The binder covers a face of the large ribosomal subunit protein eL31, from the TACK group of archaea, where helices meet strands and loops. Aromatic and aliphatic side chains lie there among lysines, arginines and glutamates.

The target sequence is: MKDKGKEKSREVELTIPLKIARRKKPSWKRSEKAVKFLREFVMKNFKGYEVKIAPEVSNYIWSRGNENPPRKIKVTVIPDEEDKTALVKLPESD

The starting binder is an antibody Fv: VH: EVQLQQSGAELVRPGALVKLSCKASGFSITFRHMHWVKQRPEQGLEWIGWIRPFDGYTIYDPRFRGKASITADTSSNTAYLQLSSLTSEDAAVYYCATPAEEGQDGMAYWGQGTTLTVSA VL: DIQMTQSPSSLFASLGGKVTITCKASQDVSYWLAWFQHKPGKGPRLLIHYVDYLAPGIPSRFSGSGSGRDYSFSISNLEPEDIATYYCLQDYDTPTFGGGTKLEIK

Structure prediction before any mutation:
Amino acid sequence: MKDKGKEKSREVELTIPLKIARRKKPSWKRSEKAVKFLREFVMKNFKGYEVKIAPEVSNYIWSRGNENPPRKIKVTVIPDEEDKTALVKLPESD
Amino acid sequence: EVQLQQSGAELVRPGALVKLSCKASGFSITFRHMHWVKQRPEQGLEWIGWIRPFDGYTIYDPRFRGKASITADTSSNTAYLQLSSLTSEDAAVYYCATPAEEGQDGMAYWGQGTTLTVSA
Amino acid sequence: DIQMTQSPSSLFASLGGKVTITCKASQDVSYWLAWFQHKPGKGPRLLIHYVDYLAPGIPSRFSGSGSGRDYSFSISNLEPEDIATYYCLQDYDTPTFGGGTKLEIK
Repeated sequence: MKDKGKEKSREVELTIPLKIARRKKPSWKRSEKAVKFLREFVMKNFKGYEVKIAPEVSNYIWSRGNENPPRKIKVTVIPDEEDKTALVKLPESD
Repeated sequence: EVQLQQSGAELVRPGALVKLSCKASGFSITFRHMHWVKQRPEQGLEWIGWIRPFDGYTIYDPRFRGKASITADTSSNTAYLQLSSLTSEDAAVYYCATPAEEGQDGMAYWGQGTTLTVSA
Repeated sequence: DIQMTQSPSSLFASLGGKVTITCKASQDVSYWLAWFQHKPGKGPRLLIHYVDYLAPGIPSRFSGSGSGRDYSFSISNLEPEDIATYYCLQDYDTPTFGGGTKLEIK
């Protein structure tokens, strides 16, 4: 049975400060730690949901190698209340 | 400008129930955790819990389960703290707080506090 | 539950001086450590979050450091307005405050 109140927009746009994950880390682990930080950041706002990061997000963070993650990343988070999952993807461009 | 405006001081009797409010202006509470914090002079700050208004999900410190109930009304942009079965231990100043932006951690913006007095 | 042990419980310091307050967590809290100032009659004020990032509008004489379980907070060039109680907070899991440090300035 579909719930009537769930047709509304549920997408949440977040800007995540990945630069925080750069400090106190070996330089060659920066992109790896940036992805871990992103997951933790989303998990705190969507507690009770399983966070699923779309491959495009990880690819973007790694796009300049393991030492040069972007300082921040804008993502769209789409929660699914039935499955209790939160999909993290890059914003649709336009 | 971001503001959290809390309801006024309350004087209540032991065993009663009270509902405190925290109205936000300058932002929507829908996608921000709304926190409640208790402050007694000799006990410092105690985190009570938060609510995620878009789906009503709540988390409480175990010490406040059965005592506190946090709700939110997105149409009025207001969070609420209900305290039941009041005792002298519940006499305190209660604060609401929220992160600076959606998805950020911490309690960057705070209400002015509501003093709750419990007397026979 | 993650316990935060804050030291000292009270401090006396001189104007223009420097103080350091510490918090020890019962487990690793990663980046999720903040510091607050609380004055009577007002709501608490966020000073530092993510261990060592100043909140907007907070002067650089406030600083934070630490990792794992051990965290420090310092105020340099103490001013009369710094008379307050200071709290650490971990937000790695269910948030918990330290016991607080009451700062007096003479």

Heavy- and light-chain residues carry the prefixes H: and L:, and target residues carry none; numbering is sequential along each chain, not by an antibody scheme. All structures, and all verdicts on whether a change helps, harms or preserves binding, are computed rather than measured. Each variant is built on the baseline, the best design so far.

After H:R52Y/L:V51M, the binder is predicted to show a large loss in affinity relative to the starting baseline. H:Arg52 hydrogen-bonds to the Lys47 backbone and lies against Tyr49, while L:Val51 only grazes Arg23. The variant has no reliable pose. A rigid ring may fit poorly where a flexible donor reached the backbone, though either change could be responsible.

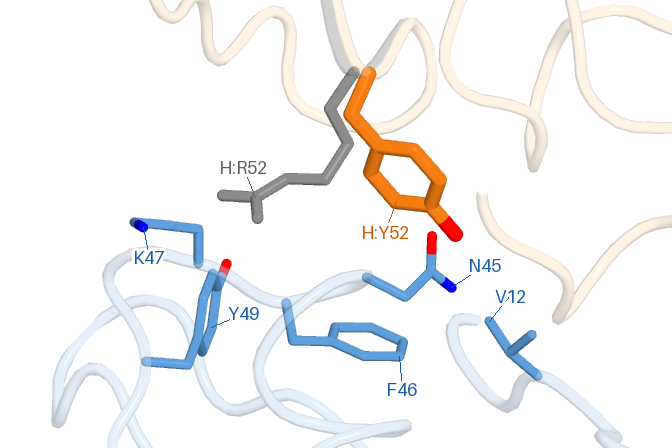
H:R52Y near Lys47 and Tyr49, with the variant laid onto the earlier pose; the old side chain is gray, the new one orange and target residues blue. Dashes in these pictures mark polar contacts in a single prediction; the text counts only contacts that most of the models share.

The likely effect of L:Y31F/L:Y50K is weaker predicted binding. Both tyrosines rest on Ile20, with L:Tyr31 also covering Phe37 and L:Tyr50 making a backbone hydrogen bond to Arg23. No dependable pose emerges, but lysine plausibly suits neither the nonpolar patch nor the nearby arginine.

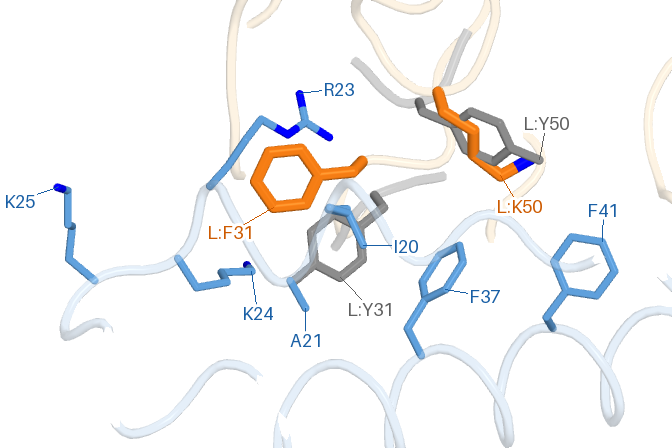
L:Y31F/L:Y50K beside Ile20, Arg23 and Phe37.

Upon H:G103S/L:Y31M, the complex is predicted to form less readily. In CDR-H3, H:Ser103 gains contact with Leu14 and a backbone hydrogen bond to Asn45. L:Met31, however, leaves Ile20 and Phe37, and the pose shifts, suggesting that the tyrosine ring helps seat the light chain.

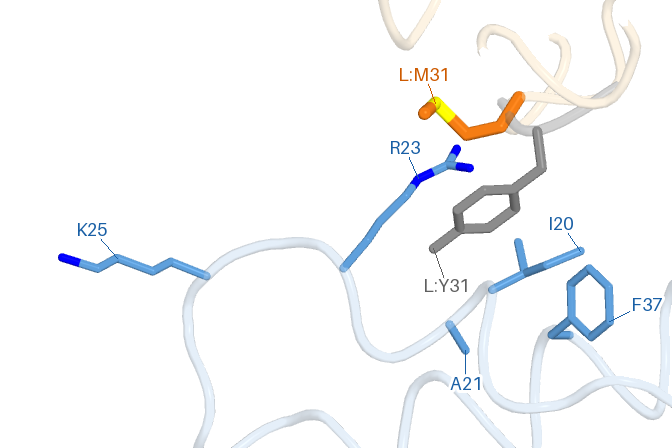
L:Y31M near Ile20, Arg23 and Phe37.

After L:S30R/L:D52N, the modelled affinity stays about level with the baseline. L:Arg30 pairs with Glu40, where serine had no steady contact, but also approaches the like-charged Lys25. L:Asn52 gives up the aspartate's salt bridge to Arg23. Gains and losses may cancel, and the baseline stands.

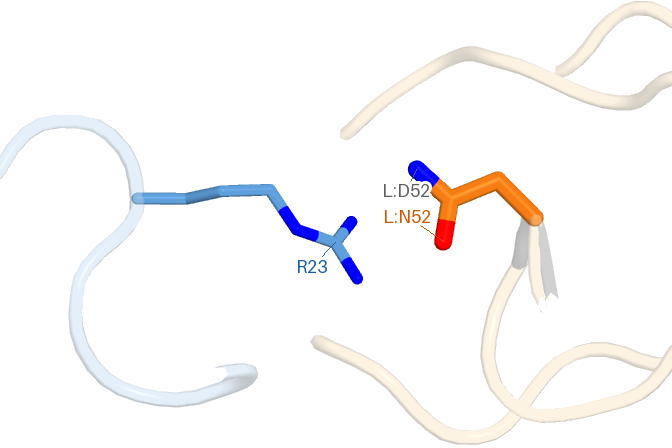
L:D52N beside Arg23, with the old binder laid onto the new pose.

The expected effect of H:F31E/H:I59K/H:D105E/L:Y50F is that binding gets much weaker. The original residues contact Val12, Lys47, Lys44 and Ile20, respectively. With no trustworthy pose the cause is uncertain, although a carboxylate by Val12 and a lysine by Lys47 both look ill matched.

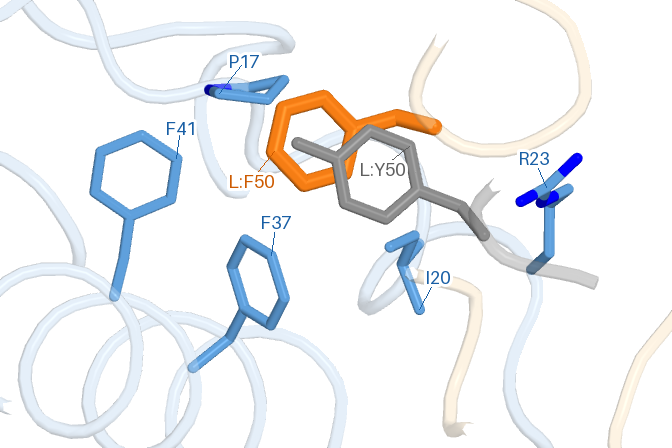
L:Y50F among Pro17, Ile20, Phe37 and Phe41.

Upon H:R52Q/H:F54M, the modelled complex forms more readily. H:Gln52 keeps the hydrogen bond to the Lys47 backbone and now lies against Phe46 and Lys47. H:Met54 retains Phe46 and exchanges Pro79 for Tyr49. Flexible, neutral side chains appear to suit this aromatic loop, despite the loss of the H:Asp55 hydrogen bond to Tyr49 and the L:Asp93 salt bridge to Lys47. The pair enters the baseline.

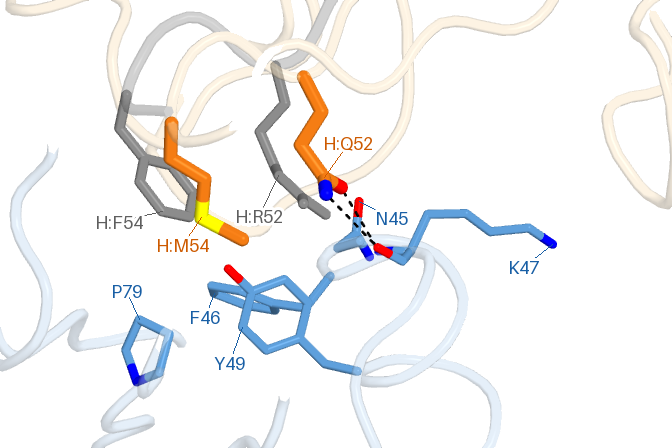
H:R52Q/H:F54M against Phe46, Lys47 and Tyr49.

After H:F31E/L:Y31M, the binder shows a loss in predicted affinity. H:Glu31 abandons the phenylalanine's contacts with Val12 and Pro79, and L:Met31 again leaves Ile20 and Phe37. The pose shifts, and H:Gln52 loses its backbone partner. Both nonpolar patches seem to prefer a ring, though the changes cannot be weighed separately.

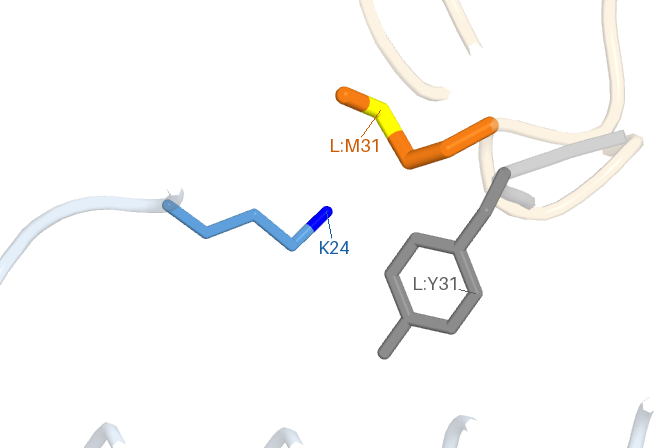
L:Y31M near Lys24, with the old binder laid onto the new pose.

The computed effect of H:D105E/L:Y92H is that binding gets neither stronger nor weaker. The longer H:Glu105 keeps its contact with Lys44 and its backbone hydrogen bond to Asn45, and either ring at L:92 merely brushes Lys44. New hydrogen bonds elsewhere may offset the lost salt bridge between L:Asp91 and Lys44. Neither change is kept.

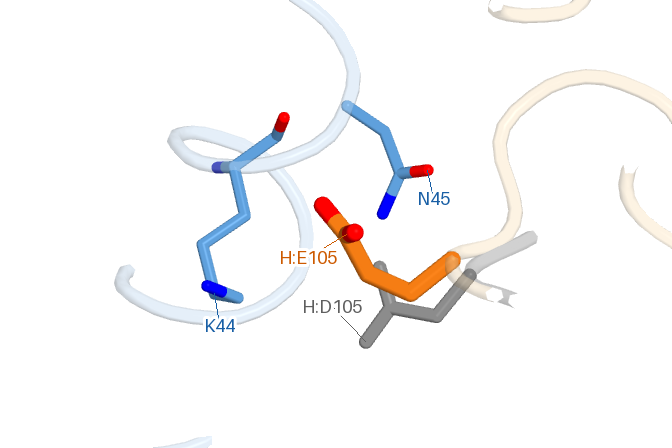
H:D105E beside Lys44 and Asn45.

Upon H:G103Y/L:D91E, the complex is expected to form far less readily. H:Gly103 approaches Asn45 closely enough for a backbone hydrogen bond, and L:Asp91 holds Lys44 through both backbone and charge. No reliable pose remains; tyrosine may crowd the loop, or glutamate may overreach the lysine.

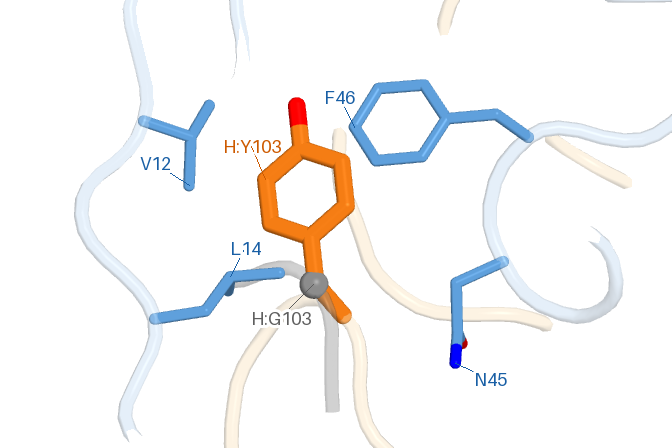
H:G103Y near Leu14, Asn45 and Phe46.

After H:Q104G/L:Y92S, the binder shows a large predicted gain in affinity. Neither old side chain does more than skim the target, and neither replacement adds a firm contact. Their neighbours respond instead: H:Glu101 settles on Leu14 and H:Asp105 on Phe41, though the latter loses its backbone hydrogen bond to Asn45. Shedding bulk may let the CDR3 loops fit more closely. Both changes join the baseline.

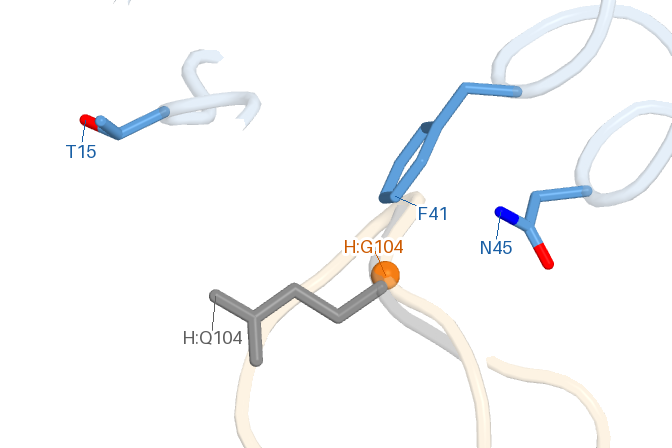
H:Q104G near Thr15, Phe41 and Asn45.

The likely effect of H:F31K/H:E102Q/H:D105E/L:D91F is much weaker predicted binding. H:Lys31 leaves Arg10, Val12 and Pro79, and H:Gln102 forfeits a salt bridge to Arg10. Neither H:Glu105 nor L:Phe91 keeps its predecessor's salt bridge to Lys44. Since H:D105E was tolerated earlier, the other changes, or the joint loss of the Lys44 pairings, are the likelier causes.

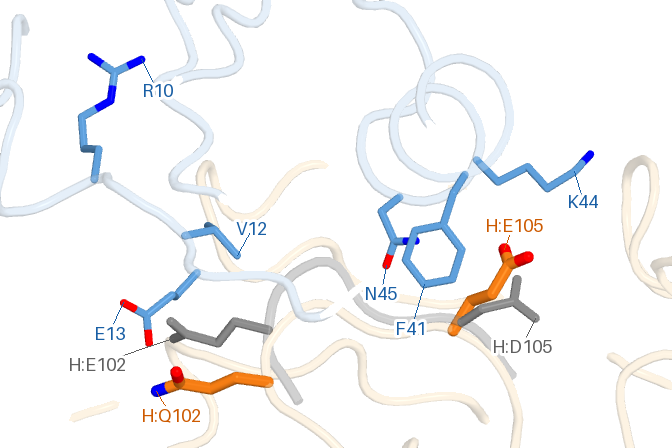
H:D105E/H:E102Q with Arg10, Phe41 and Lys44.

Upon H:F31Y/H:M54S/H:E101L/L:Y53M, the computed complex forms much less readily. H:Tyr31 keeps Val12 and Pro79 and hydrogen-bonds to Glu81. L:Met53 still covers Pro17, Lys19 and Ile20, without the tyrosine's hydrogen bond to the Ile20 backbone. The short H:Ser54 no longer packs against Phe46 and Tyr49, and H:Leu101 leaves Leu14; these vacated surfaces probably matter most.

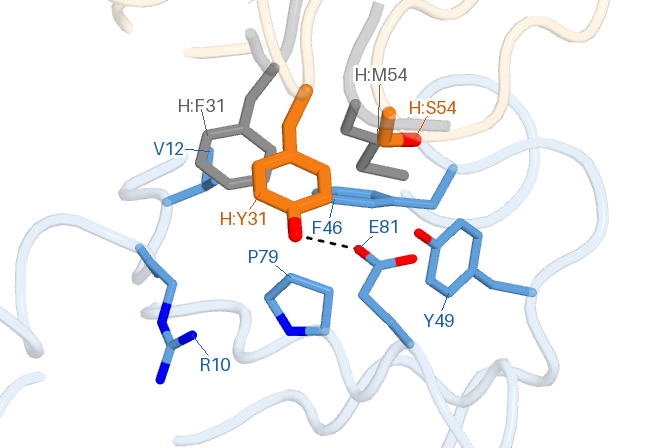
H:F31Y/H:M54S near Val12, Phe46, Tyr49 and Glu81.

After L:Y50F/L:D52L, predicted affinity is on a par with the baseline. L:Phe50 stays on Pro17 and Phe41, trading Ile20 for Phe37, while L:Leu52 replaces the Arg23 salt bridge with packing against Ile20 and Arg23. Nonpolar contact seems an adequate substitute here, but the baseline is unchanged.

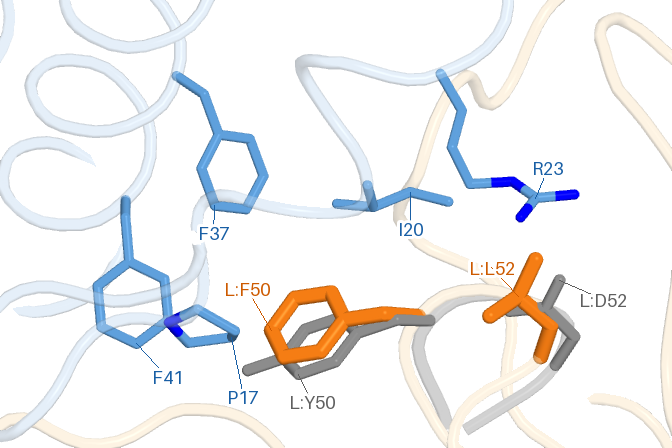
L:Y50F/L:D52L among Ile20, Arg23, Phe37 and Phe41.

The modelled effect of H:D55M/H:Y57Q is that binding gets far weaker. H:Met55 reaches Phe46 and Tyr49 at the cost of a salt bridge to Lys84. H:Gln57 stays on Lys47 and hydrogen-bonds to its backbone, while H:Gln52 loses that bond and its contact with Phe46. The new contacts appear to displace more useful ones.

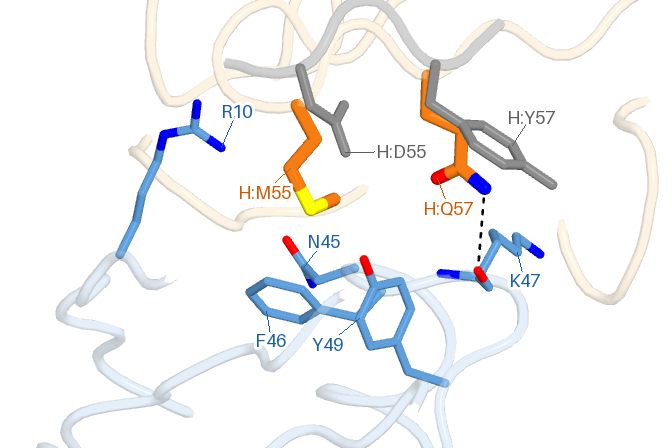
H:D55M/H:Y57Q near Phe46, Lys47 and Tyr49, with the old binder laid onto the new pose.

Upon H:F31Y/H:E102A/L:Y53I/L:P95A, the complex is predicted to form more readily. H:Tyr31 preserves the packing on Arg10, Val12 and Pro79, and L:Ile53 that on Pro17, Lys19 and Ile20. H:Ala102 drops the Arg10 salt bridge, and L:95 remains without steady contact. Elsewhere, L:Asp93 regains Lys47 and H:Asp105 rests against Asn45. The contacts single out no one change, and all four pass into the baseline.

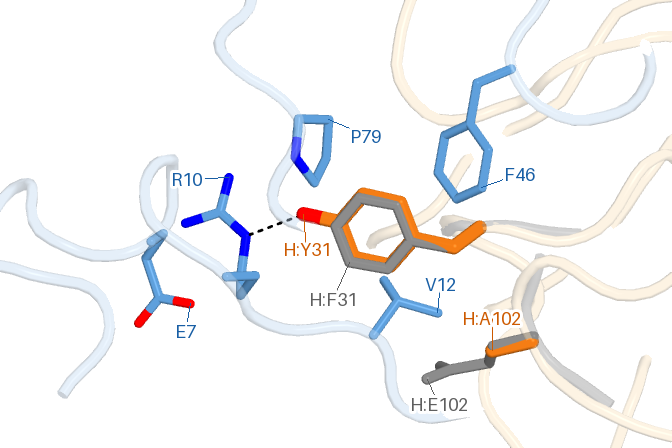
H:F31Y/H:E102A near Arg10, Val12 and Pro79.

After H:D55I/L:D52Y, the binder is expected to show a large loss in affinity. The changes remove salt bridges to Lys84 and Arg23, and no credible pose results. Variants with asparagine or leucine at L:52 held level, so suspicion falls on the loss of H:Asp55 or the bulk of the tyrosine.

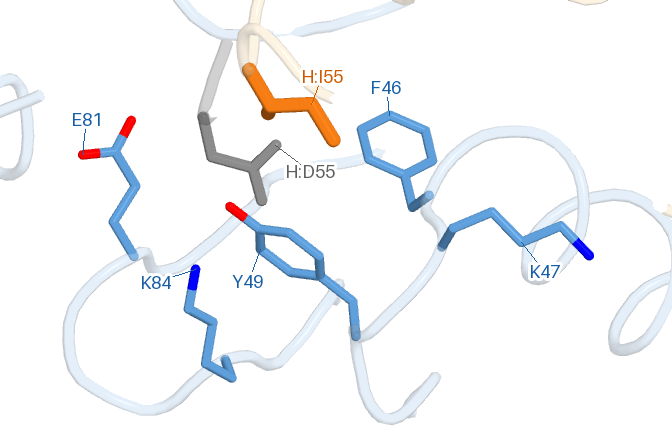
H:D55I near Tyr49, Glu81 and Lys84.

The best design carries H:F31Y/H:R52Q/H:F54M/H:E102A/H:Q104G/L:Y53I/L:Y92S/L:P95A and is predicted to bind far better than the start, with a confidently modelled interface.

Its sequence is: VH: EVQLQQSGAELVRPGALVKLSCKASGFSITYRHMHWVKQRPEQGLEWIGWIQPMDGYTIYDPRFRGKASITADTSSNTAYLQLSSLTSEDAAVYYCATPAEAGGDGMAYWGQGTTLTVSA VL: DIQMTQSPSSLFASLGGKVTITCKASQDVSYWLAWFQHKPGKGPRLLIHYVDILAPGIPSRFSGSGSGRDYSFSISNLEPEDIATYYCLQDSDTATFGGGTKLEIK

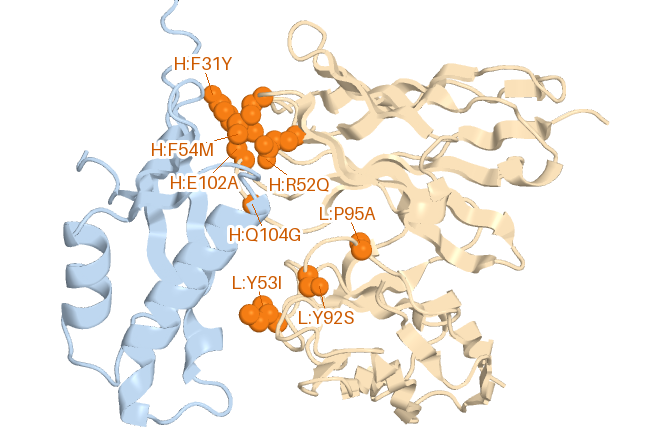
The final complex, with the target pale blue, the binder pale orange and the side chains that differ from the start as orange spheres.

The predictions favor a binder that covers the target's nonpolar patches: aromatic rings at H:31 over Val12 and Pro79, and at L:31, L:32 and L:50 over Ile20, Phe37 and Phe41, with isoleucine serving at L:53. The loop from Phe46 to Tyr49 is best met by glutamine at H:52, methionine at H:54 and tyrosine at H:57. H:His33 hydrogen-bonds to Asn45, and H:Glu101 covers Leu14.

They also favor carboxylates facing the lysines, especially L:Asp91 and H:Asp105 at Lys44 and H:Asp55 at Lys84, whereas the salt bridges to Arg10 and Arg23 appear dispensable. Small residues suit H:102 through H:104 and L:92. Although every change was tested in combination, the pattern argues against charge at H:31 or L:50, methionine at L:31, serine at H:54, tyrosine at H:52 or H:103, and replacing H:Asp55 or L:Asp91.